User: The target is a NIPSNAP domain-containing protein from Vibrio.

Target sequence: MEVIMLYRIDPEKDLMFAREFLDKPLGSPSPGLSRVLNRMRYDPTGHQLFILTKVPFKEFVLVEMPPEREKPLVYMEEFQFSSIEEAEVELFKMRWKALTGKDLEAQLSE

Starting antibody Fv, with heavy (HC) and light (LC) chains each numbered sequentially: VH: QVQLVQSGAEVKKPGASVKVSCKASGYTFTNYDISWVRQAPGQGIEWMGWISNIFDTTNYAQKVQGRVTMTTDRSTSTAYMDLRSLRSDDTAVYYCARVRIDIDGQYLYQTLDSVWGQGTTVTVSS VL: DVVMTQSPLSLPVTLGQPASISCRSSQSLEMFNGVTLLNWFQQRPGQSPRRLIYKVSNRDSGVPDRFSGSGSGTDFTLKISRVEAEDVGFYYCMQDYQLPLTFGGGTKVEIK

Predicted complex (target, then binder):
């Protein structure tokens, strides 16, 4: 039997990697940030969040792709952005809260 | 079995309008967009615009902006391109083509794929 | 607008010999995630275009492996390793990096 070990994001110890990401969302991640990002991009239910270009170079939107091939994409209207950096940051904050229960902006203002 | 079938050839006078249809089959129409291009005799391919079923939006090439309207009818899986105030230099074969959403990492982006209609010849002559 | 420049305009080829078509873009087609949005289309006589290659080097479904694409930045190449009679027609590069979508001027491949 194969044991699958999922990294558990520690909202206190990993906060330094959240700061790293917010500083350079498109940068080359450190090993610690890579571990955080790899965990965030895995959803055991098969639902996946993506960044979709709505208008090339001008508008970006978060989209949920359900695991069922025939089901339509879920367009997340409240999550639209004018830059890829903004989209990446917002997606990171959403996943941080979903996985840790903590509001990242509140943690960073402490 | 995935295909786009366009309406038949049209002959028009300058100043008239033409509406070309593009019926999709073999795939989920609302998960893809439709692009329109044209090819004048002996010339290359010119993009005219696309209509997004996903976002319910349109983008038109500047050369035809103000003269073109692109629509879809989801109940019949059909896209339409209406070109008004026709001129002789609008004489071309008009193609509809499917726009696919590709995945790369956590990004989706729109790309013009291999599913094209058979073409509709529009001739504008006085 | 992104200008796509192809060469040669006409390419007569002997059956069984290789063919190479060049395409140059007026700006980089590389997105911030490393993906390069350059495509190749084939248009056989009397037919609609069909995509051969997407994202520089990926063959579309049903495209023979004698077709290959390469390049980076602004310089791209389509190669046919051994030209067959059915390869006669026009070839276009196309970018879907930004709107408006733009095509190269085309290269006519013919058997000499």
């Amino acid at each position: 039997m194969e044991v699958i070990m999922l990294y558990r994001i520690d909202p206190e110890k990993d906060l330094m990697f959240a700061r790293e990401f917010l500083d350079k969302p498109l940068g080359s991640p450190s090993p610690g940030l890579s571990r955080v990002l790899n965990r965030m991009r895995y959803d055991p239910t098969g639902h996946q969040l993506f960044i979709l270009t709505k208008v090339p170079f001008k508008e970006f939107v978060l989209v949920e792709m359900p695991p069922e091939r025939e089901k339509p994409l879920v367009y997340m209207e409240e999550f639209q952005f004018s830059s890829i950096e903004e989209a990446e940051v917002e997606l990171f904050k959403m996943r941080w809260k979903a996985l840790t229960g903590k509001d990242l902006e509140a943690q960073l203002s402490e | 079995q995935v295909q786009l079938v366009q309406s038949g050839a049209e002959v028009k006078k300058p100043g008239a309008s033409v509406k070309v249809s593009c019926k999709a089959s073999g795939y989920t129409f609302t998960n893809y967009d439709i692009s329109w291009v044209r090819q004048a005799p002996g010339q290359g391919i010119e993009w005219m615009g696309w209509i997004s079923n996903i976002f319910d939006t349109t983008n038109y090439a500047q050369k035809v902006q103000g003269r073109v309207t692109m629509t879809t009818d989801r109940s019949t899986s059909t896209a339409y391109m209406d070109l008004r105030s026709l001129r002789s230099d609008d004489t071309a074969v008009y193609y509809c083509a499917r726009v696919r959403i590709d995945i790369d990492g956590q990004y989706l982006y729109q790309t013009l794929d291999s599913v094209w209609g058979q073409g509709t010849t529009v001739t504008v002559s006085s | 607008d992104v200008v796509m420049t192809q060469s040669p305009l006409s390419l007569p080829v002997t059956l069984g010999q290789p063919a190479s078509i060049s395409c140059r873009s007026s700006q980089s087609l590389e997105m911030f995630n490393g993906v390069t949005l350059l495509n190749w289309f084939q248009q056989r006589p009397g037919q609609s275009p069909r995509r051969l290659i997407y994202k520089v080097s990926n063959r579309d479904s049903g495209v023979p492996d004698r077709f290959s694409g390469s390049g980076s930045g602004t310089d791209f190449t389509l190669k046919i390793s051994r030209v067959e009679a059915e390869d006669v027609g026009f070839y276009y590069c196309m970018q879907d990096y930004q709107l408006p979508l733009t095509f190269g001027g085309g290269t006519k491949v013919e058997i000499k």

All structures and binding outcomes here are computed, not measured.

What does HC Q110M do?

Reply: HC Q110, in CDR-H3, only grazes target T53 and K54. Predicted affinity is higher with methionine, so this mutant becomes the parent for further mutations. HC M110 rests against target L52, probably adding hydrophobic burial. Elsewhere, HC F55 gains contact with target E77, and HC Q106 loses a hydrogen bond to target R95.

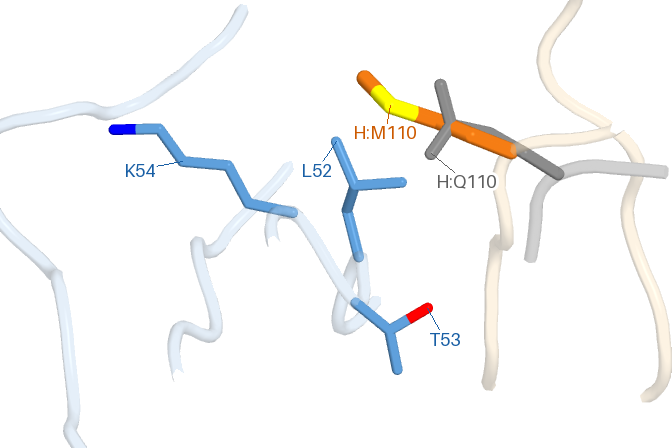
HC Q110M, with the old side chain gray, the new one orange, and target L52, T53 and K54 blue. Dashes in these pictures mark polar contacts in a single prediction; a bond that most other predictions lack is treated as absent in the text.

User: What about HC F55E/Y109S?

Reply: HC F55, in CDR-H2, lies against target L52, K54, V61, Y75 and E77, while HC Y109 brushes L52 and T53. Predicted affinity is far lower, and no reliable binding mode emerges. A charge on that largely nonpolar patch may be costly, though the two mutations are not separated.

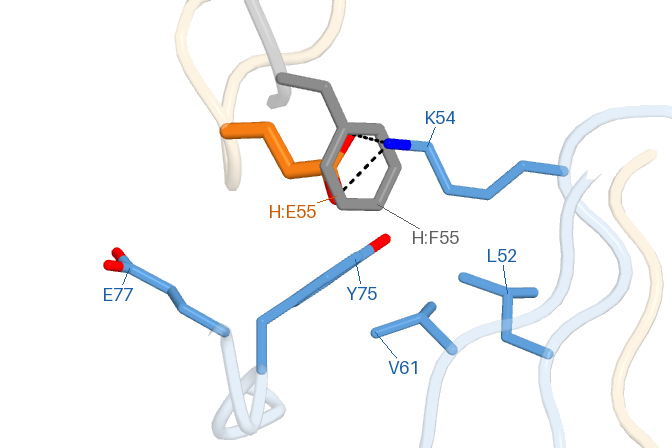
HC F55E with target L52, K54, V61, Y75 and E77.

User: And HC T57S with LC L101Y?

Reply: Neither original residue, in CDR-H2 and CDR-L3 respectively, touches the target consistently. The pair raises predicted affinity and is carried forward. HC S57 skims target K54, and LC Y101 makes no steady contact. The benefit may be indirect, as LC F32 now meets target L26 and LC L99 meets target P56.

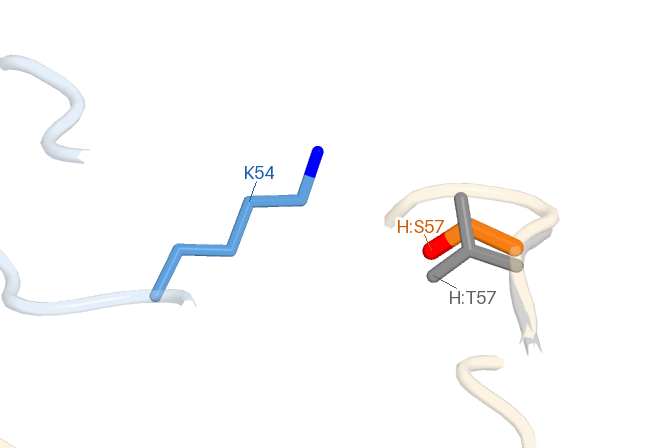
HC T57S beside target K54.

User: How does HC I103P/Q106N/Y109F with LC Y97L fare?

Reply: HC I103 contacts target F50, HC Q106 leans on target R41, HC Y109 grazes target L52 and T53, and LC Y97 contacts target F57. This mutant has lower predicted affinity. The F50 and F57 contacts survive, but HC N106 loses R41, one possible cause among the combined changes.

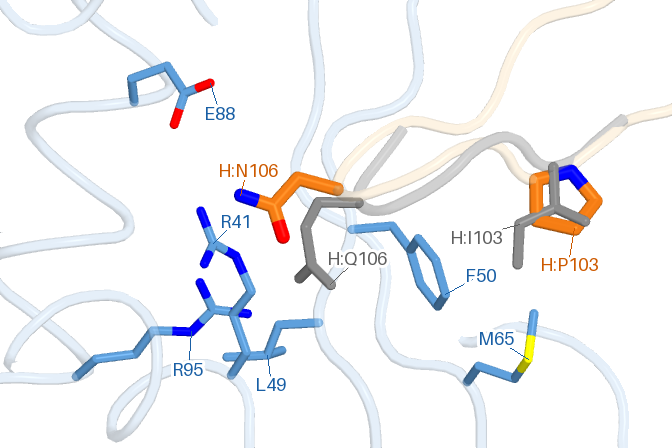
HC I103P/Q106N with target R41, F50 and M65.

User: What happens with HC T30G?

Reply: HC T30, in CDR-H1, has no stable target contact. Predicted affinity is about the same, and the parent stays. Glycine makes no contact either.

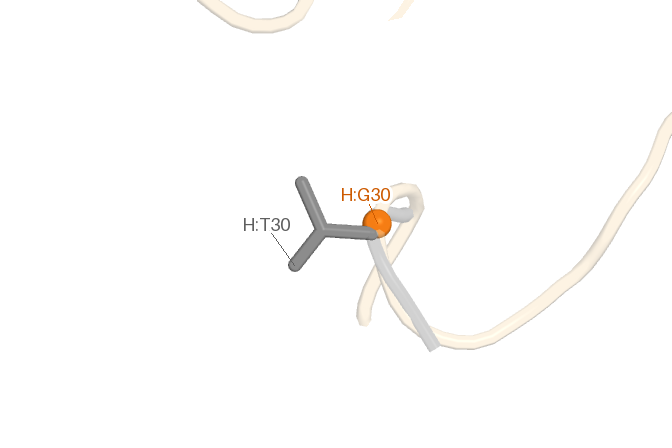
HC T30G, with no target residue close enough to show.

User: And HC L108V?

Reply: HC L108, in CDR-H3, nestles among target F50, L52 and V63, with backbone hydrogen bonds to I51 and T53 on a target strand. Predicted affinity falls sharply. Valine keeps those bonds but loses V63, and HC I101 loses target L52. The shorter side chain probably underfills the site.

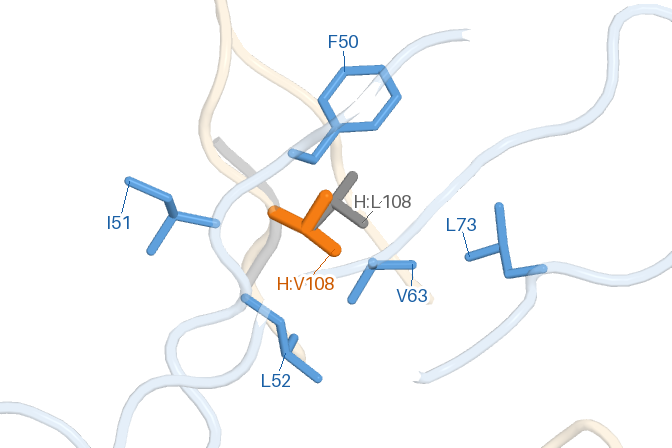
HC L108V with target F50, L52 and V63.

User: What about HC L108Y?

Reply: Replacing the same leucine with tyrosine also gives far lower predicted affinity. Tyrosine keeps leucine's contacts and adds target L73, so contacts alone do not explain it. Its bulk or hydroxyl may fit poorly.

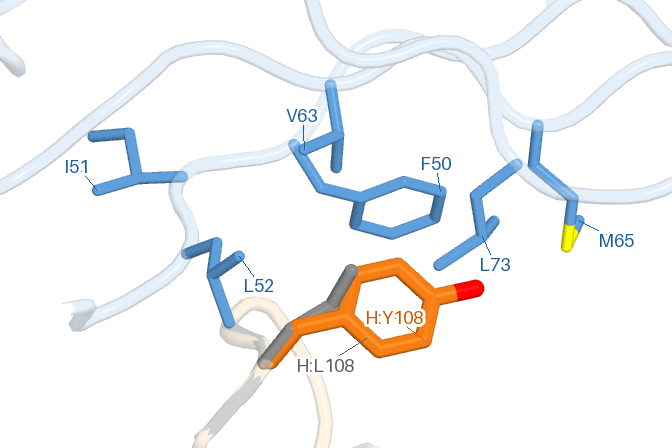
HC L108Y with target F50, L52, V63 and L73.

User: And HC T30G with LC D96E?

Reply: Neither HC T30 nor LC D96, in CDR-L3, engages the target steadily. Predicted affinity hardly moves, so neither mutation is kept. The new residues also lack steady contacts.

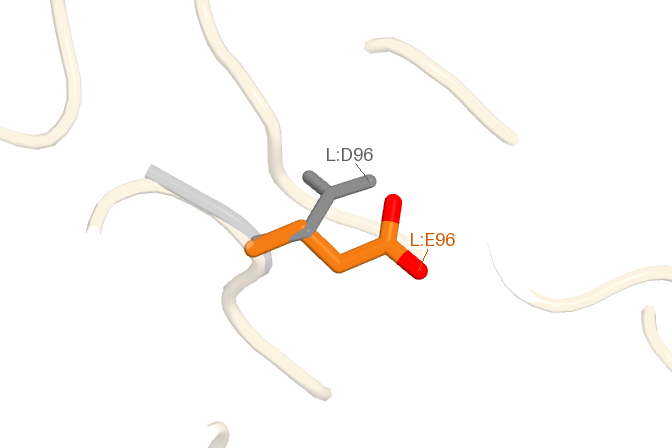
LC D96E, with no target residue close enough to show.

User: What does HC I103V do?

Reply: HC I103, in CDR-H3, rests on target F50. Predicted affinity is essentially unchanged, and the parent stands. Valine still reaches F50, suggesting the extra carbon is dispensable.

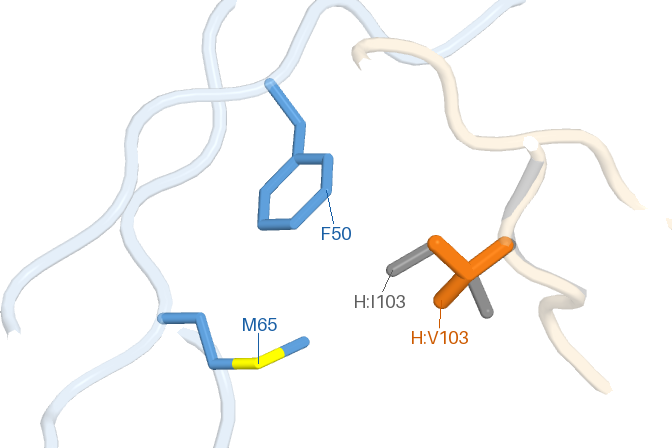
HC I103V near target F50 and M65.

User: How about HC D56G/I103V with LC M31D/D96E?

Reply: Of the original residues, only HC I103 has a steady partner, target F50. Predicted affinity is higher, making this the new parent. HC V103 keeps F50, the other new residues make no lasting contact, and HC I101 loses target L52 and Y75. These contacts do not explain the gain. The earlier neutral mutants point toward HC D56G in CDR-H2 or LC M31D in CDR-L1, but neither is isolated.

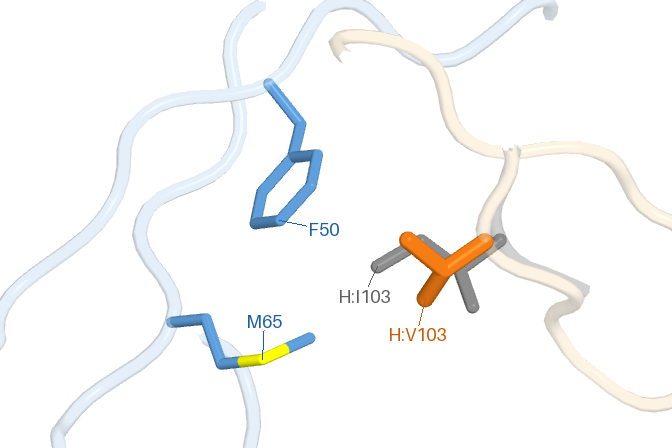
HC I103V with target F50 and M65.

User: And HC G105F/L108V/M110I with LC Y97I?

Reply: HC G105 grazes target F50, HC L108 fills its hydrophobic site, HC M110 contacts target L52, and LC Y97 contacts target F57. The result is much lower predicted affinity. HC V108 again misses target V63, and HC I110 shifts to target K54. Given its earlier effect alone, HC L108V could account for much of the loss.

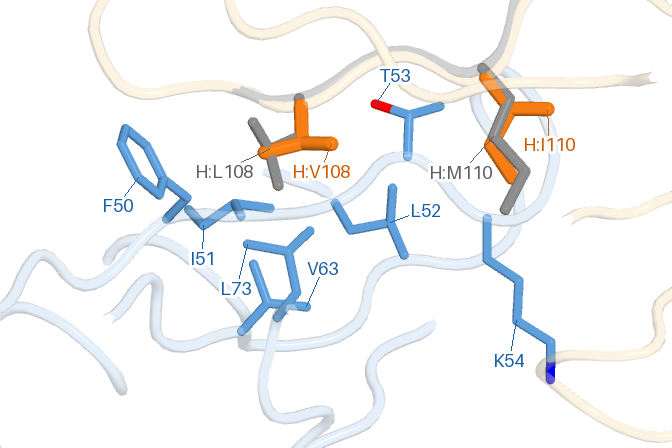
HC L108V/M110I with target F50, L52, K54 and V63.

User: What about HC L108R?

Reply: The leucine sits against target F50, L52 and V63. With arginine, predicted affinity drops steeply. The antibody cannot be placed with confidence, plausibly because this nonpolar site cannot accommodate a long, charged side chain.

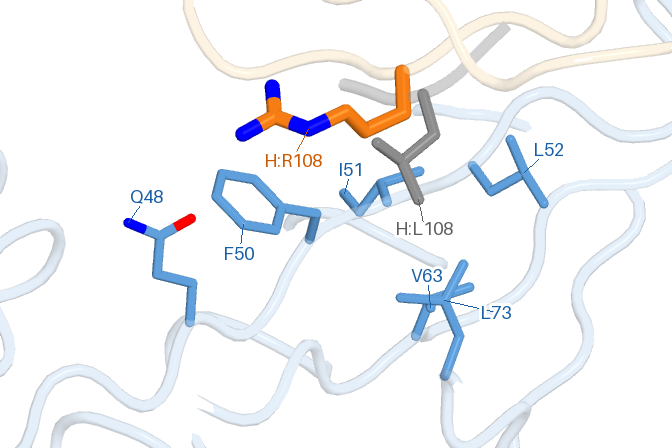
HC L108R with target F50, L52 and V63.

User: How does HC Q106D with LC F32Y fare?

Reply: HC Q106 lies against target R41, and LC F32, in CDR-L1, against target I84. Predicted affinity is lower. HC D106 forms a salt bridge with R41 and LC Y32 adds target F60, so the contacts offer no clear cause. Stripping water from the new polar groups may cost more than they return.

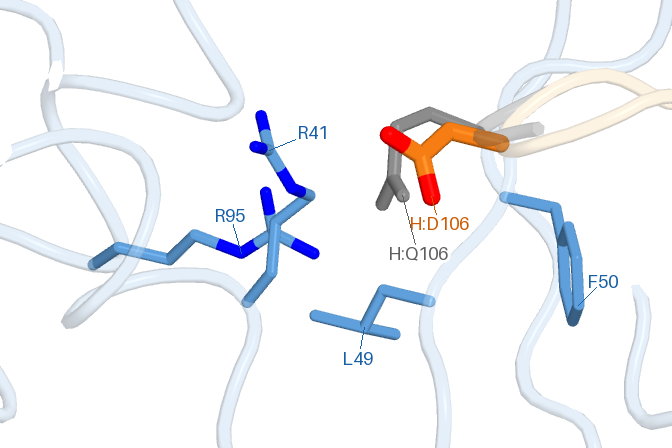
HC Q106D near target R41 and R95.

User: And HC Q106G/Y107K with LC Y97A/L99F?

Reply: Besides touching R41, HC Q106 pairs with target I51 through the backbone. HC Y107 contacts target I51, I84 and E88, hydrogen bonding to the last. LC Y97 meets target F57, and LC L99 skims V55 and P56. Predicted affinity is far lower. Both new HC residues merely brush target F50, and LC A97 keeps only light contact. These losses probably outweigh the closer fit of LC F99 on target V55 and P56.

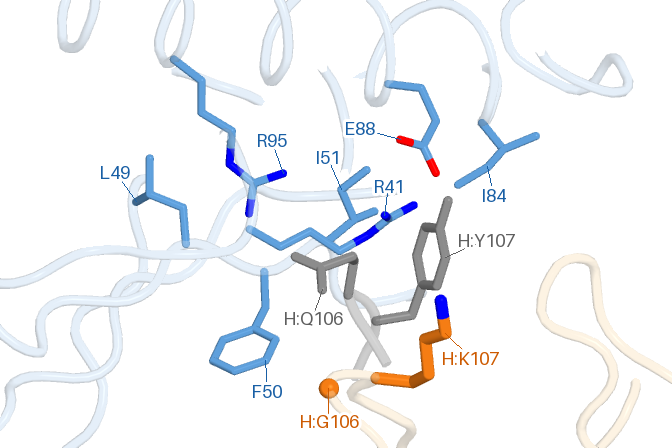
HC Q106G/Y107K with target R41, I51, I84 and E88.

User: What about HC F55L/Y107F with LC F32L/Y97F?

Reply: HC F55 spans the patch around target V61, HC Y107 bonds to target E88, and LC F32 and Y97 touch target I84 and F57 respectively. A large fall in predicted affinity follows. HC L55 retains only target K54 and Y75, HC F107 loses the hydrogen bond, LC L32 trades I84 for target L26, and HC M110 leaves target L52. Any of these could contribute.

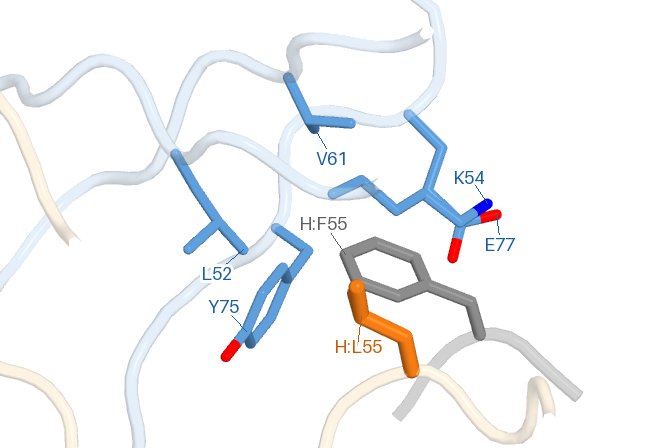
HC F55L with target L52, K54, V61, Y75 and E77.

User: And HC I54W/N59M/V103Y/Q106L?

Reply: In order, the original residues touch target Y75, V55 (lightly), F50 and R41. Predicted affinity comes out much lower. HC W54 gains a hydrogen bond to target E77, HC M59 settles on V55, and HC Y103 adds target M65, but HC F55 loses target L52. The larger side chains may disturb the existing fit.

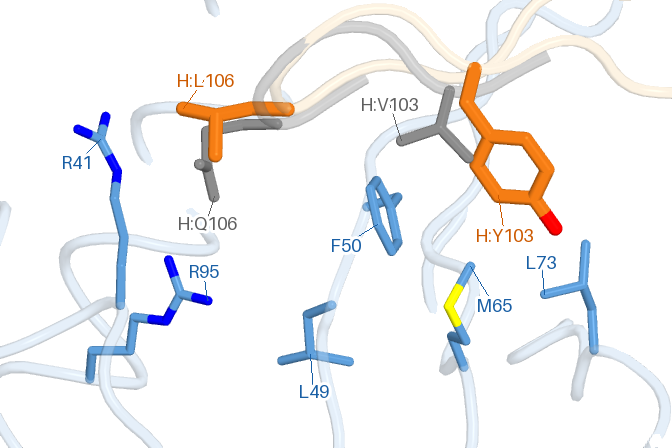
HC V103Y/Q106L with target R41, F50 and M65.

User: What does HC S57T do?

Reply: HC S57 lightly touches target K54. Restoring threonine leaves predicted affinity about level, so serine stays. The light contact persists, hinting that the earlier paired gain owes more to LC L101Y, although the background now differs.

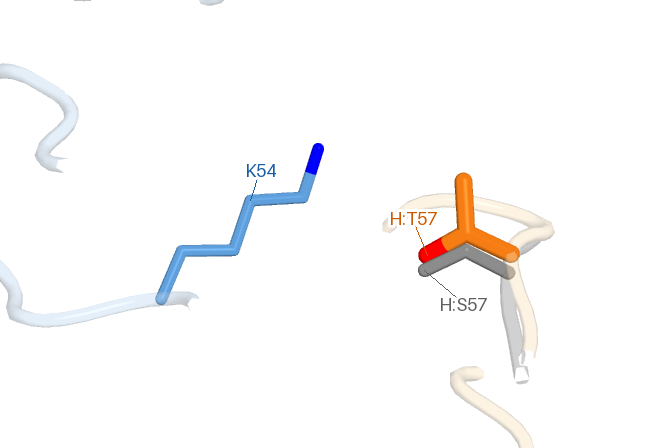
HC S57T beside target K54.

User: Which design is best overall, and what does this target want?

Reply: The best carries HC D56G/T57S/I103V/Q110M and LC M31D/D96E/L101Y. Its predicted affinity is far higher than the starting design's, and its interface is modelled with confidence.

Final sequence: VH: QVQLVQSGAEVKKPGASVKVSCKASGYTFTNYDISWVRQAPGQGIEWMGWISNIFGSTNYAQKVQGRVTMTTDRSTSTAYMDLRSLRSDDTAVYYCARVRIDVDGQYLYMTLDSVWGQGTTVTVSS VL: DVVMTQSPLSLPVTLGQPASISCRSSQSLEDFNGVTLLNWFQQRPGQSPRRLIYKVSNRDSGVPDRFSGSGSGTDFTLKISRVEAEDVGFYYCMQEYQLPYTFGGGTKVEIK

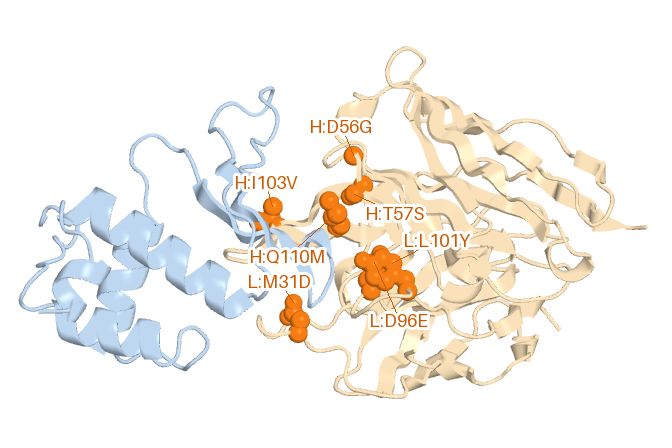
The final complex, with the target pale blue, the binder pale orange and the mutated side chains as orange spheres.

The predictions favor a CDR-H3 that pairs with the target strand at I51 and T53 through the backbones of HC Q106 and L108. Leucine at HC 108 is the clearest requirement, fitting target F50, L52 and V63 where valine, tyrosine and arginine all fare poorly. Methionine is preferred over glutamine at HC 110, against target L52, and either valine or isoleucine serves at HC 103, against target F50.

Evidence from combined mutations, which is less certain, favors keeping glutamine at HC 106 and the surrounding aromatics: HC F55 on target L52, V61 and Y75, HC Y107 on target I51, I84 and E88, LC F32 on target I84, and LC Y97 on target F57. The predictions argue against putting charges on the hydrophobic patches, shrinking the central anchors, or adding bulk merely to gain contacts.